# Nanobody design against a sigma-70 family sigma factor

A tryptophan on a helix, with other aromatic rings beside it and arginines nearby, was the landmark of this site. The target was an Actinomycetes RNA polymerase sigma factor of the sigma-70 family, possibly a single domain of it.

Target sequence: MTSPATTRVRPSDSDLDAQSPAADLVRVYLNGIGRTALLTAADEVELAKRIEAGLYAQHLLETSKRLSAAKKKDLAILVRDGQAARQHLLEANLRLVVSLAKRYTGRGMPLLDLIQEGNLGLIRAMEKFDYTKGFKFSTYATWWIRQAITRGMADQSRT

Starting nanobody: DVQLVESGGGLVQAGGSLRLSCAASGFTLSDNPVYWGRQAPGKGREWVSDIIEELDIRYYASSVKGRFTISRDNAKNTLYLQMNNLKPEDTALYYCVKMDPEGGKMITVWGQGTQVTVSS

Numbering is sequential along each chain and follows no antibody scheme. Initially, the nanobody's CDR1 and CDR3 loops covered that tryptophan, Trp143, and target Phe135, while CDR2 reached target Leu96, Arg103 and Arg146. All structures and binding effects here were computed, and none was tested experimentally.

## Mutant 1

Met99→Tyr, Lys105→Glu and Met106→Pro were together predicted to be severely damaging. Binder Met99 had rested on target Phe135, Tyr140 and Trp143, and binder Met106 on a patch including target Phe129 and Lys133. The mutant could not be placed reliably, leaving the cause unclear, and the start remained the running best.

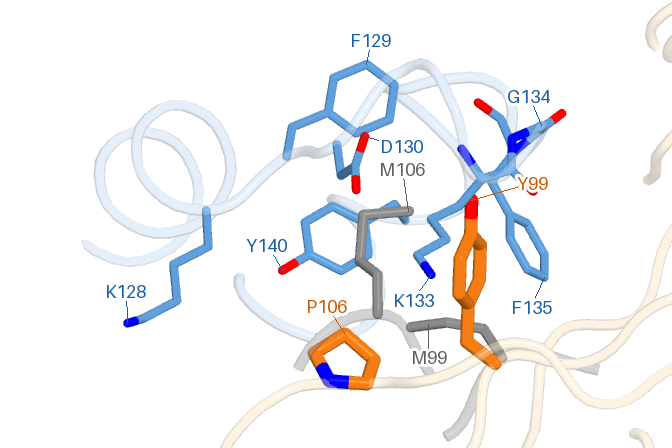
Met106→Pro and Met99→Tyr are laid onto the earlier pose near target Lys133, Phe135 and Tyr140, with old side chains gray, new ones orange and target residues blue. Throughout, dashed lines are the polar contacts of just the one model drawn; a bond that most other predictions lack is treated as absent in the text.

## Mutant 2

With Pro33→Val, Met99→Tyr and Lys105→Glu, predicted affinity increased, and all three were carried forward. Binder Val33 kept proline's contacts with target Phe135 and Thr139 but exchanged Trp143 for Tyr140. Binder Tyr99 lay against target Phe135 and Tyr140, plausibly suitable neighbors for a ring, while position 105 still made no lasting contact. No change could be credited alone.

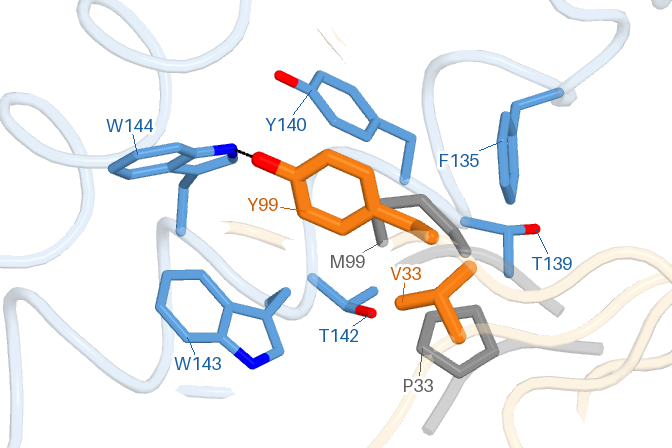
Met99→Tyr and Pro33→Val are shown beside target Phe135, Thr139, Tyr140 and Trp143.

## Mutant 3

Ile57→Ala, Asp100→Glu and Met106→Pro were computed to be favorable, giving a new running best. The pose shifted: binder Met106 had touched target Lys133, Phe135 and Tyr140, whereas Pro106 met Tyr140, Trp143 and Trp144. Binder Glu100 only grazed target Trp143, and position 57 stayed out of steady contact. Binder Ser30 gained backbone hydrogen bonds to target Arg103 and Arg146, and binder Asp31 a salt bridge to that Arg103, although CDR2 lost some packing.

Proline often stacks well on aromatic rings, but it was also present in mutant 1, so its value probably depended on the surrounding sequence.

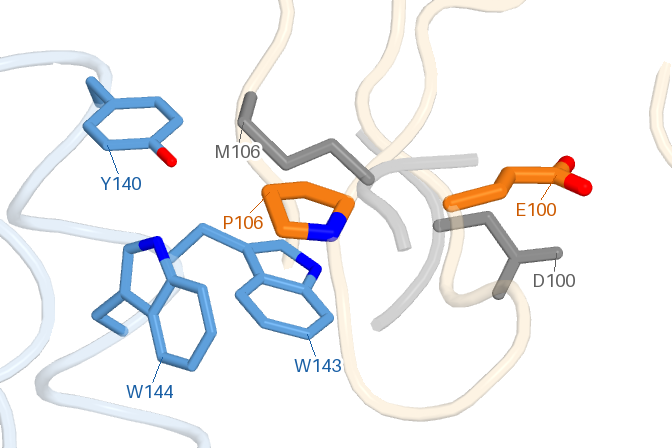
Met106→Pro and Asp100→Glu are shown near target Tyr140, Trp143 and Trp144, with the old binder laid onto the new pose.

## Mutant 4

Tyr99→Gln was expected to hurt greatly and was dropped. The CDR3 tyrosine had contacted target Thr139, Tyr140 and Trp143, while glutamine reached only Trp143. A likely difficulty was placing a polar amide, which needs hydrogen-bond partners, against an aromatic surface.

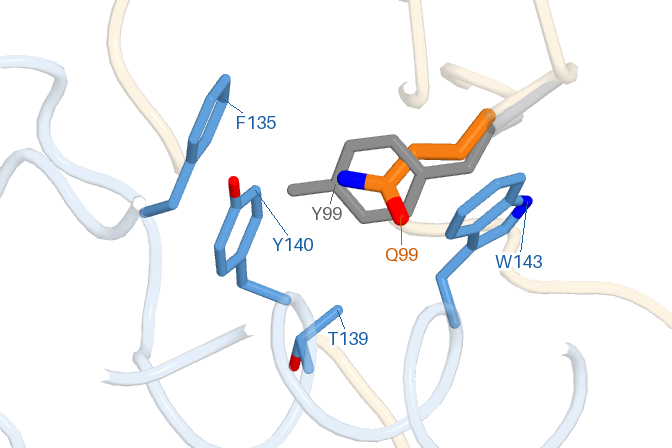
Tyr99→Gln is shown with target Phe135, Thr139, Tyr140 and Trp143.

## Mutant 5

After the CDR2 changes Ile52→Ser, Glu54→Tyr and Tyr59→Phe, predicted affinity decreased sharply, and none was kept. Binder Ser52 lost isoleucine's packing against target Leu96 and Ser138. Binder Tyr54 packed broadly and hydrogen-bonded to target Arg146, but lacked glutamate's salt bridges to Arg103 and Arg146. Binder Phe59 added target Leu38. Lost bulk at 52 or lost charge at 54 could have been responsible.

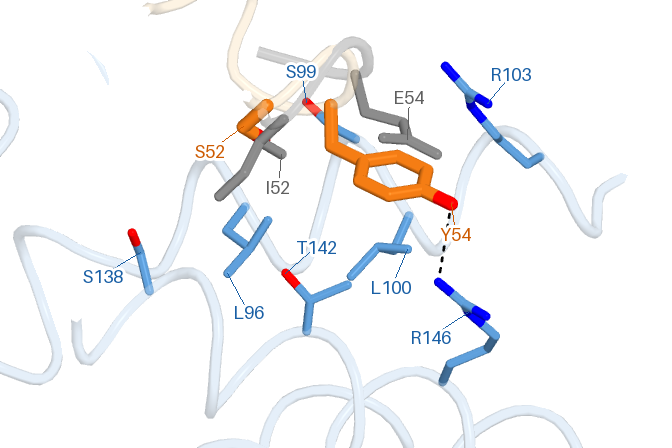
Glu54→Tyr and Ile52→Ser are shown among target Leu96, Arg103, Ser138 and Arg146.

## Mutant 6

Asp31→Glu, Asp50→Thr and Pro101→Leu were computed to be strongly unfavorable and were discarded. Binder position 31 lost its salt bridge to target Arg103, and binder Glu105 stopped packing against target Lys128 and Trp144. Positions 50 and 101 retained their respective partners, target Thr139 and Trp143, so the contacts explained the large drop only partly.

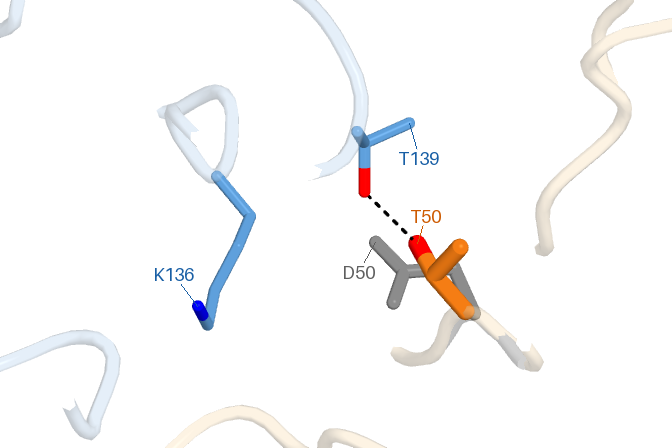
Asp50→Thr is shown beside target Lys136 and Thr139.

## Mutant 7

Leu55→Gly was predicted to be very damaging, so leucine stayed. Its packing against target Arg95 and Leu96 vanished, and neighboring binder Glu54 lost its backbone hydrogen bond to target Ser99 and its packing with Leu100 and Arg103. Despite new contacts nearby, glycine probably left a hydrophobic patch uncovered and loosened CDR2.

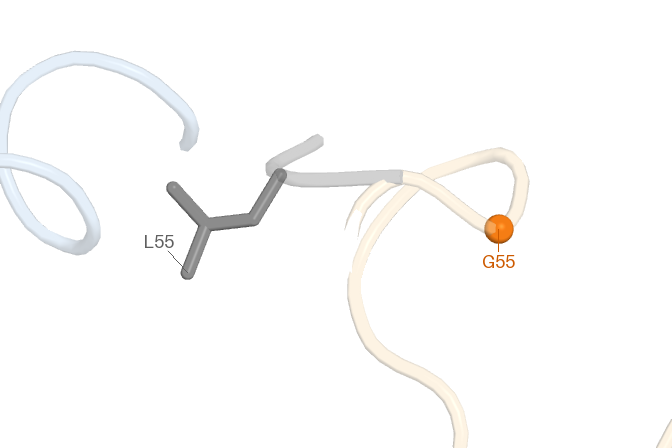
Leu55→Gly is shown with the old binder laid onto the new pose and no target residue near enough to draw.

## Mutant 8

Val33→His, Gly104→Tyr and Glu105→Leu were expected to hurt badly and were not adopted. Binder Val33 had nestled against target Thr139, Thr142 and Trp143, and binder Glu105 had formed a salt bridge with target Lys128. Crowding or lost charge was plausible, but no dependable pose emerged to show either.

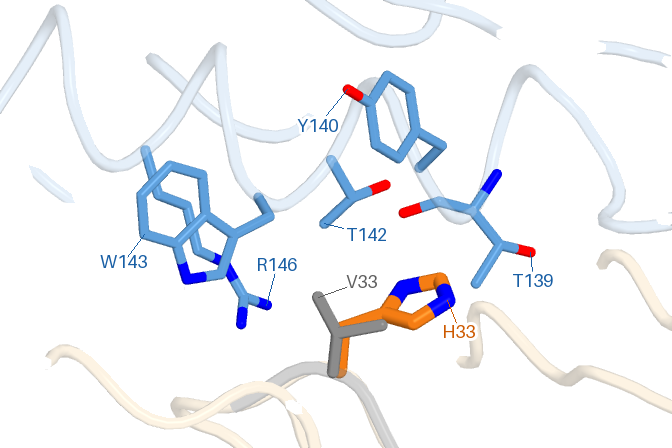
Val33→His is laid onto the earlier pose near target Thr139, Thr142 and Trp143.

## Mutant 9

Tyr99→Leu was predicted to be tolerated, without displacing the running best. Like glutamine, leucine kept target Trp143 and gave up Thr139 and Tyr140. Their different outcomes suggested that hydrophobic character mattered more here than tyrosine's reach.

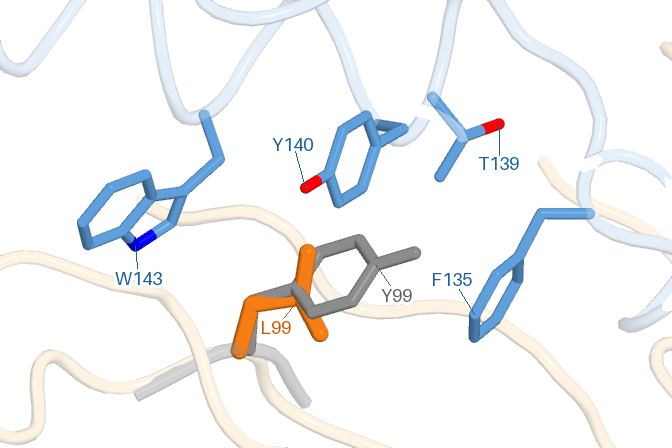
Tyr99→Leu is shown with target Phe135, Thr139, Tyr140 and Trp143.

## Mutant 10

Tyr59→Phe left predicted affinity about the same, and tyrosine was retained. The ring still lay against target Lys136 and also reached Leu38. The hydroxyl therefore seemed dispensable, pointing to binder positions 52 or 54 for the loss in mutant 5.

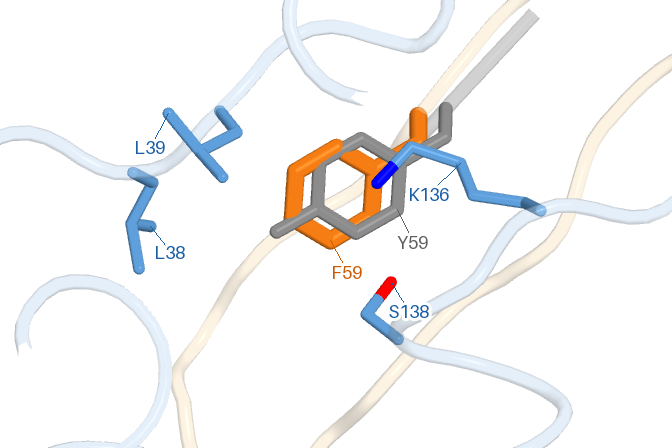
Tyr59→Phe is shown near target Leu38 and Lys136.

## Mutant 11

Ser30→Glu, Val33→Leu and Ile52→Thr were computed to be highly unfavorable and were set aside. Binder Ser30 had bonded to target Arg103 and Arg146 through its backbone, while binder Val33 and Ile52 supplied nonpolar packing. A larger residue at 33 or a smaller, polar one at 52 may have spoiled the fit, but the mutant's placement was uncertain.

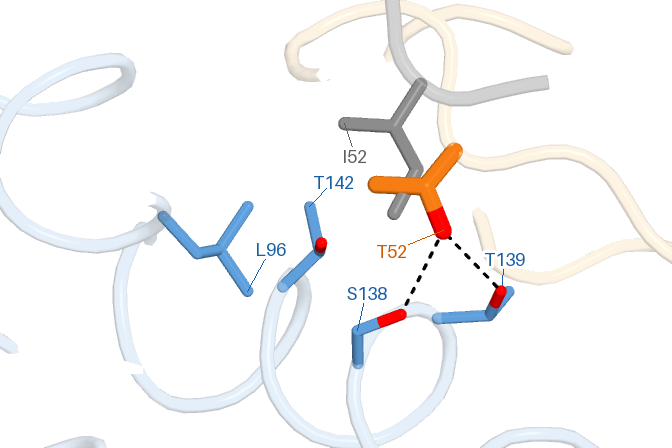
Ile52→Thr is shown with target Leu96, Ser138, Thr139 and Thr142.

## Mutant 12

With Val33→Pro, Glu54→Asp and Pro106→Met, predicted affinity decreased steeply, and the running best stood. These changes restored starting residues at positions facing target Trp143 and shortened the acid that had bridged target Arg103 and Arg146. With no trustworthy pose, the new contacts were unknown.

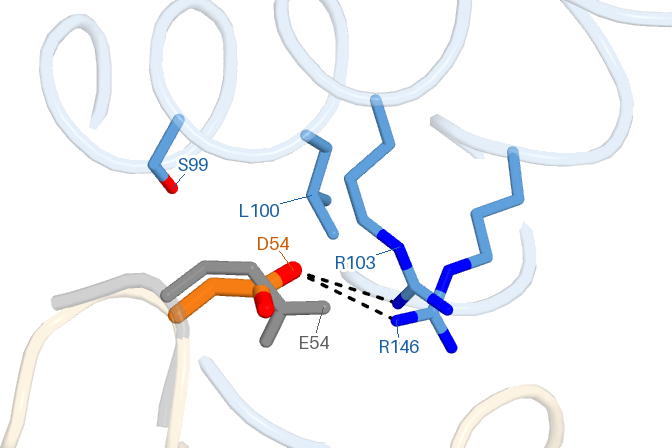
Glu54→Asp is shown near target Ser99, Leu100, Arg103 and Arg146.

## Mutant 13

The reversions Ala57→Ile, Glu105→Lys and Pro106→Met were predicted to be severely damaging and were rejected. No convincing complex was obtained. Lysine at binder position 105 might have repelled target Lys128, and methionine might have fitted poorly where proline had met target Tyr140, Trp143 and Trp144.

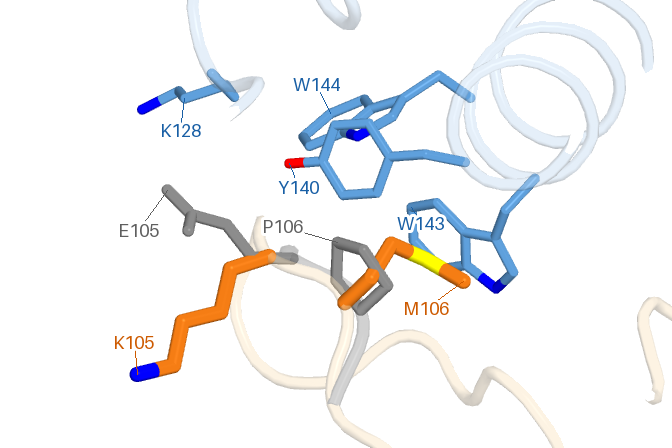
Pro106→Met and Glu105→Lys are laid onto the earlier pose beside target Lys128, Tyr140, Trp143 and Trp144.

## Mutant 14

Asp50→Glu, Leu55→Thr and Tyr99→Phe were expected to hurt substantially and went no further. Binder Glu50 preserved the hydrogen bond to target Thr139, and binder Phe99 kept tyrosine's partners while adding target Phe135. Binder Thr55, however, exchanged target Arg95 and Leu96 for Ser99, to which binder Glu54 lost its backbone hydrogen bond. The resemblance to mutant 7 implicated position 55 without isolating it.

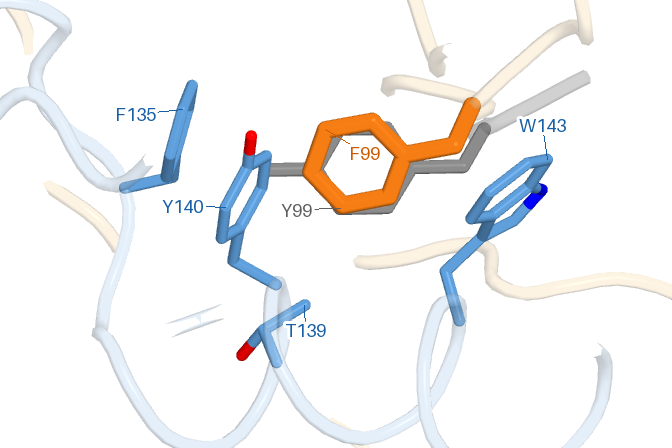
Tyr99→Phe is shown with target Phe135, Thr139, Tyr140 and Trp143.

## Mutant 15

Tyr35→Met was predicted to be advantageous and entered the running best. Both side chains at this CDR1 position lay against target Phe135, and binder Tyr99 lost its contact with target Thr139. The contacts did not explain the gain, though flexible methionine may have fitted the ring more comfortably.

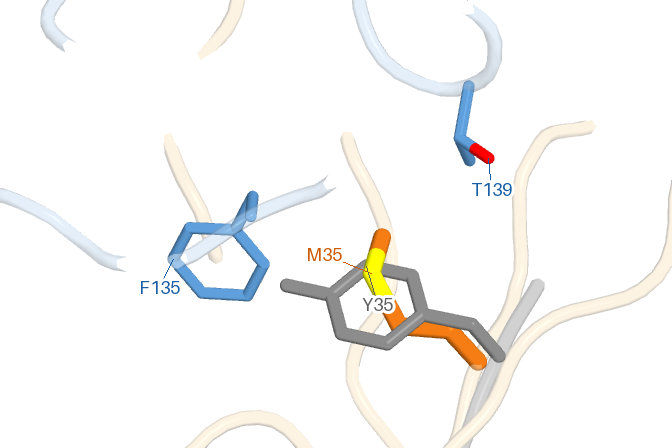
Tyr35→Met is shown beside target Phe135 and Thr139.

## Mutant 16

Pro106→Trp was computed to be strongly unfavorable, so proline stayed. It had sat against target Tyr140, Trp143 and Trp144, whereas the mutant could not be positioned with confidence. Tryptophan may have been too bulky, or CDR3 may have needed proline's rigidity.

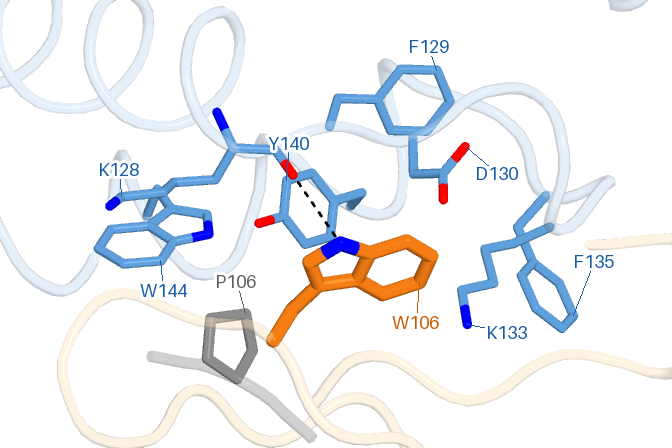
Pro106→Trp is laid onto the earlier pose near target Lys128, Phe135, Tyr140 and Trp144.

## The final design

Mutant 15 was the overall best, with predicted binding far better than the start. It carried Pro33→Val, Tyr35→Met, Ile57→Ala, Met99→Tyr, Asp100→Glu, Lys105→Glu and Met106→Pro.

Final sequence: DVQLVESGGGLVQAGGSLRLSCAASGFTLSDNVVMWGRQAPGKGREWVSDIIEELDARYYASSVKGRFTISRDNAKNTLYLQMNNLKPEDTALYYCVKYEPEGGEPITVWGQGTQVTVSS

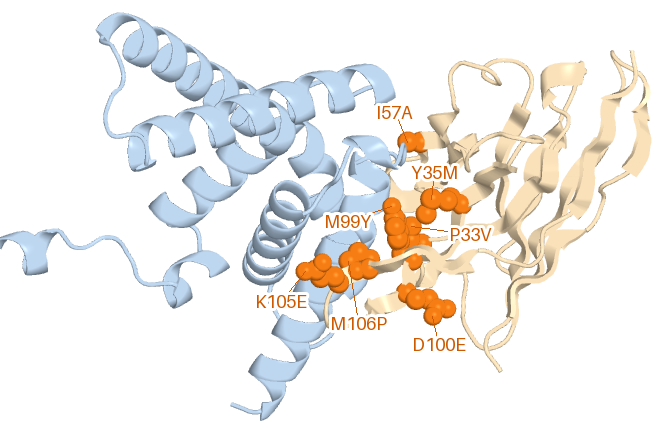
The final complex is shown with the target pale blue, the binder pale orange and side chains that differ from the start as orange spheres.

## What this target wanted from a binder

The predictions favored nonpolar packing over target Phe135, Tyr140, Trp143 and Trp144. On the binder, this meant methionine at 35, tyrosine or leucine at 99, and compact valine and proline at 33 and 106, although position 33 was never changed alone. Binder Ile52 and Leu55 supplied aliphatic cover for target Leu96, and either tyrosine or phenylalanine served at 59.

Around that core, the favored designs paired acids with bases: binder Asp31 with target Arg103, binder Glu54 with target Arg103 and Arg146, and binder Glu105 with target Lys128. Support for these pairs came only from combined changes.

The clearest things to avoid in the binder were glutamine at 99, glycine at 55 and tryptophan at 106. The predictions also disfavored combinations that removed those acids, enlarged residue 33, or put small polar side chains at 52 or 55.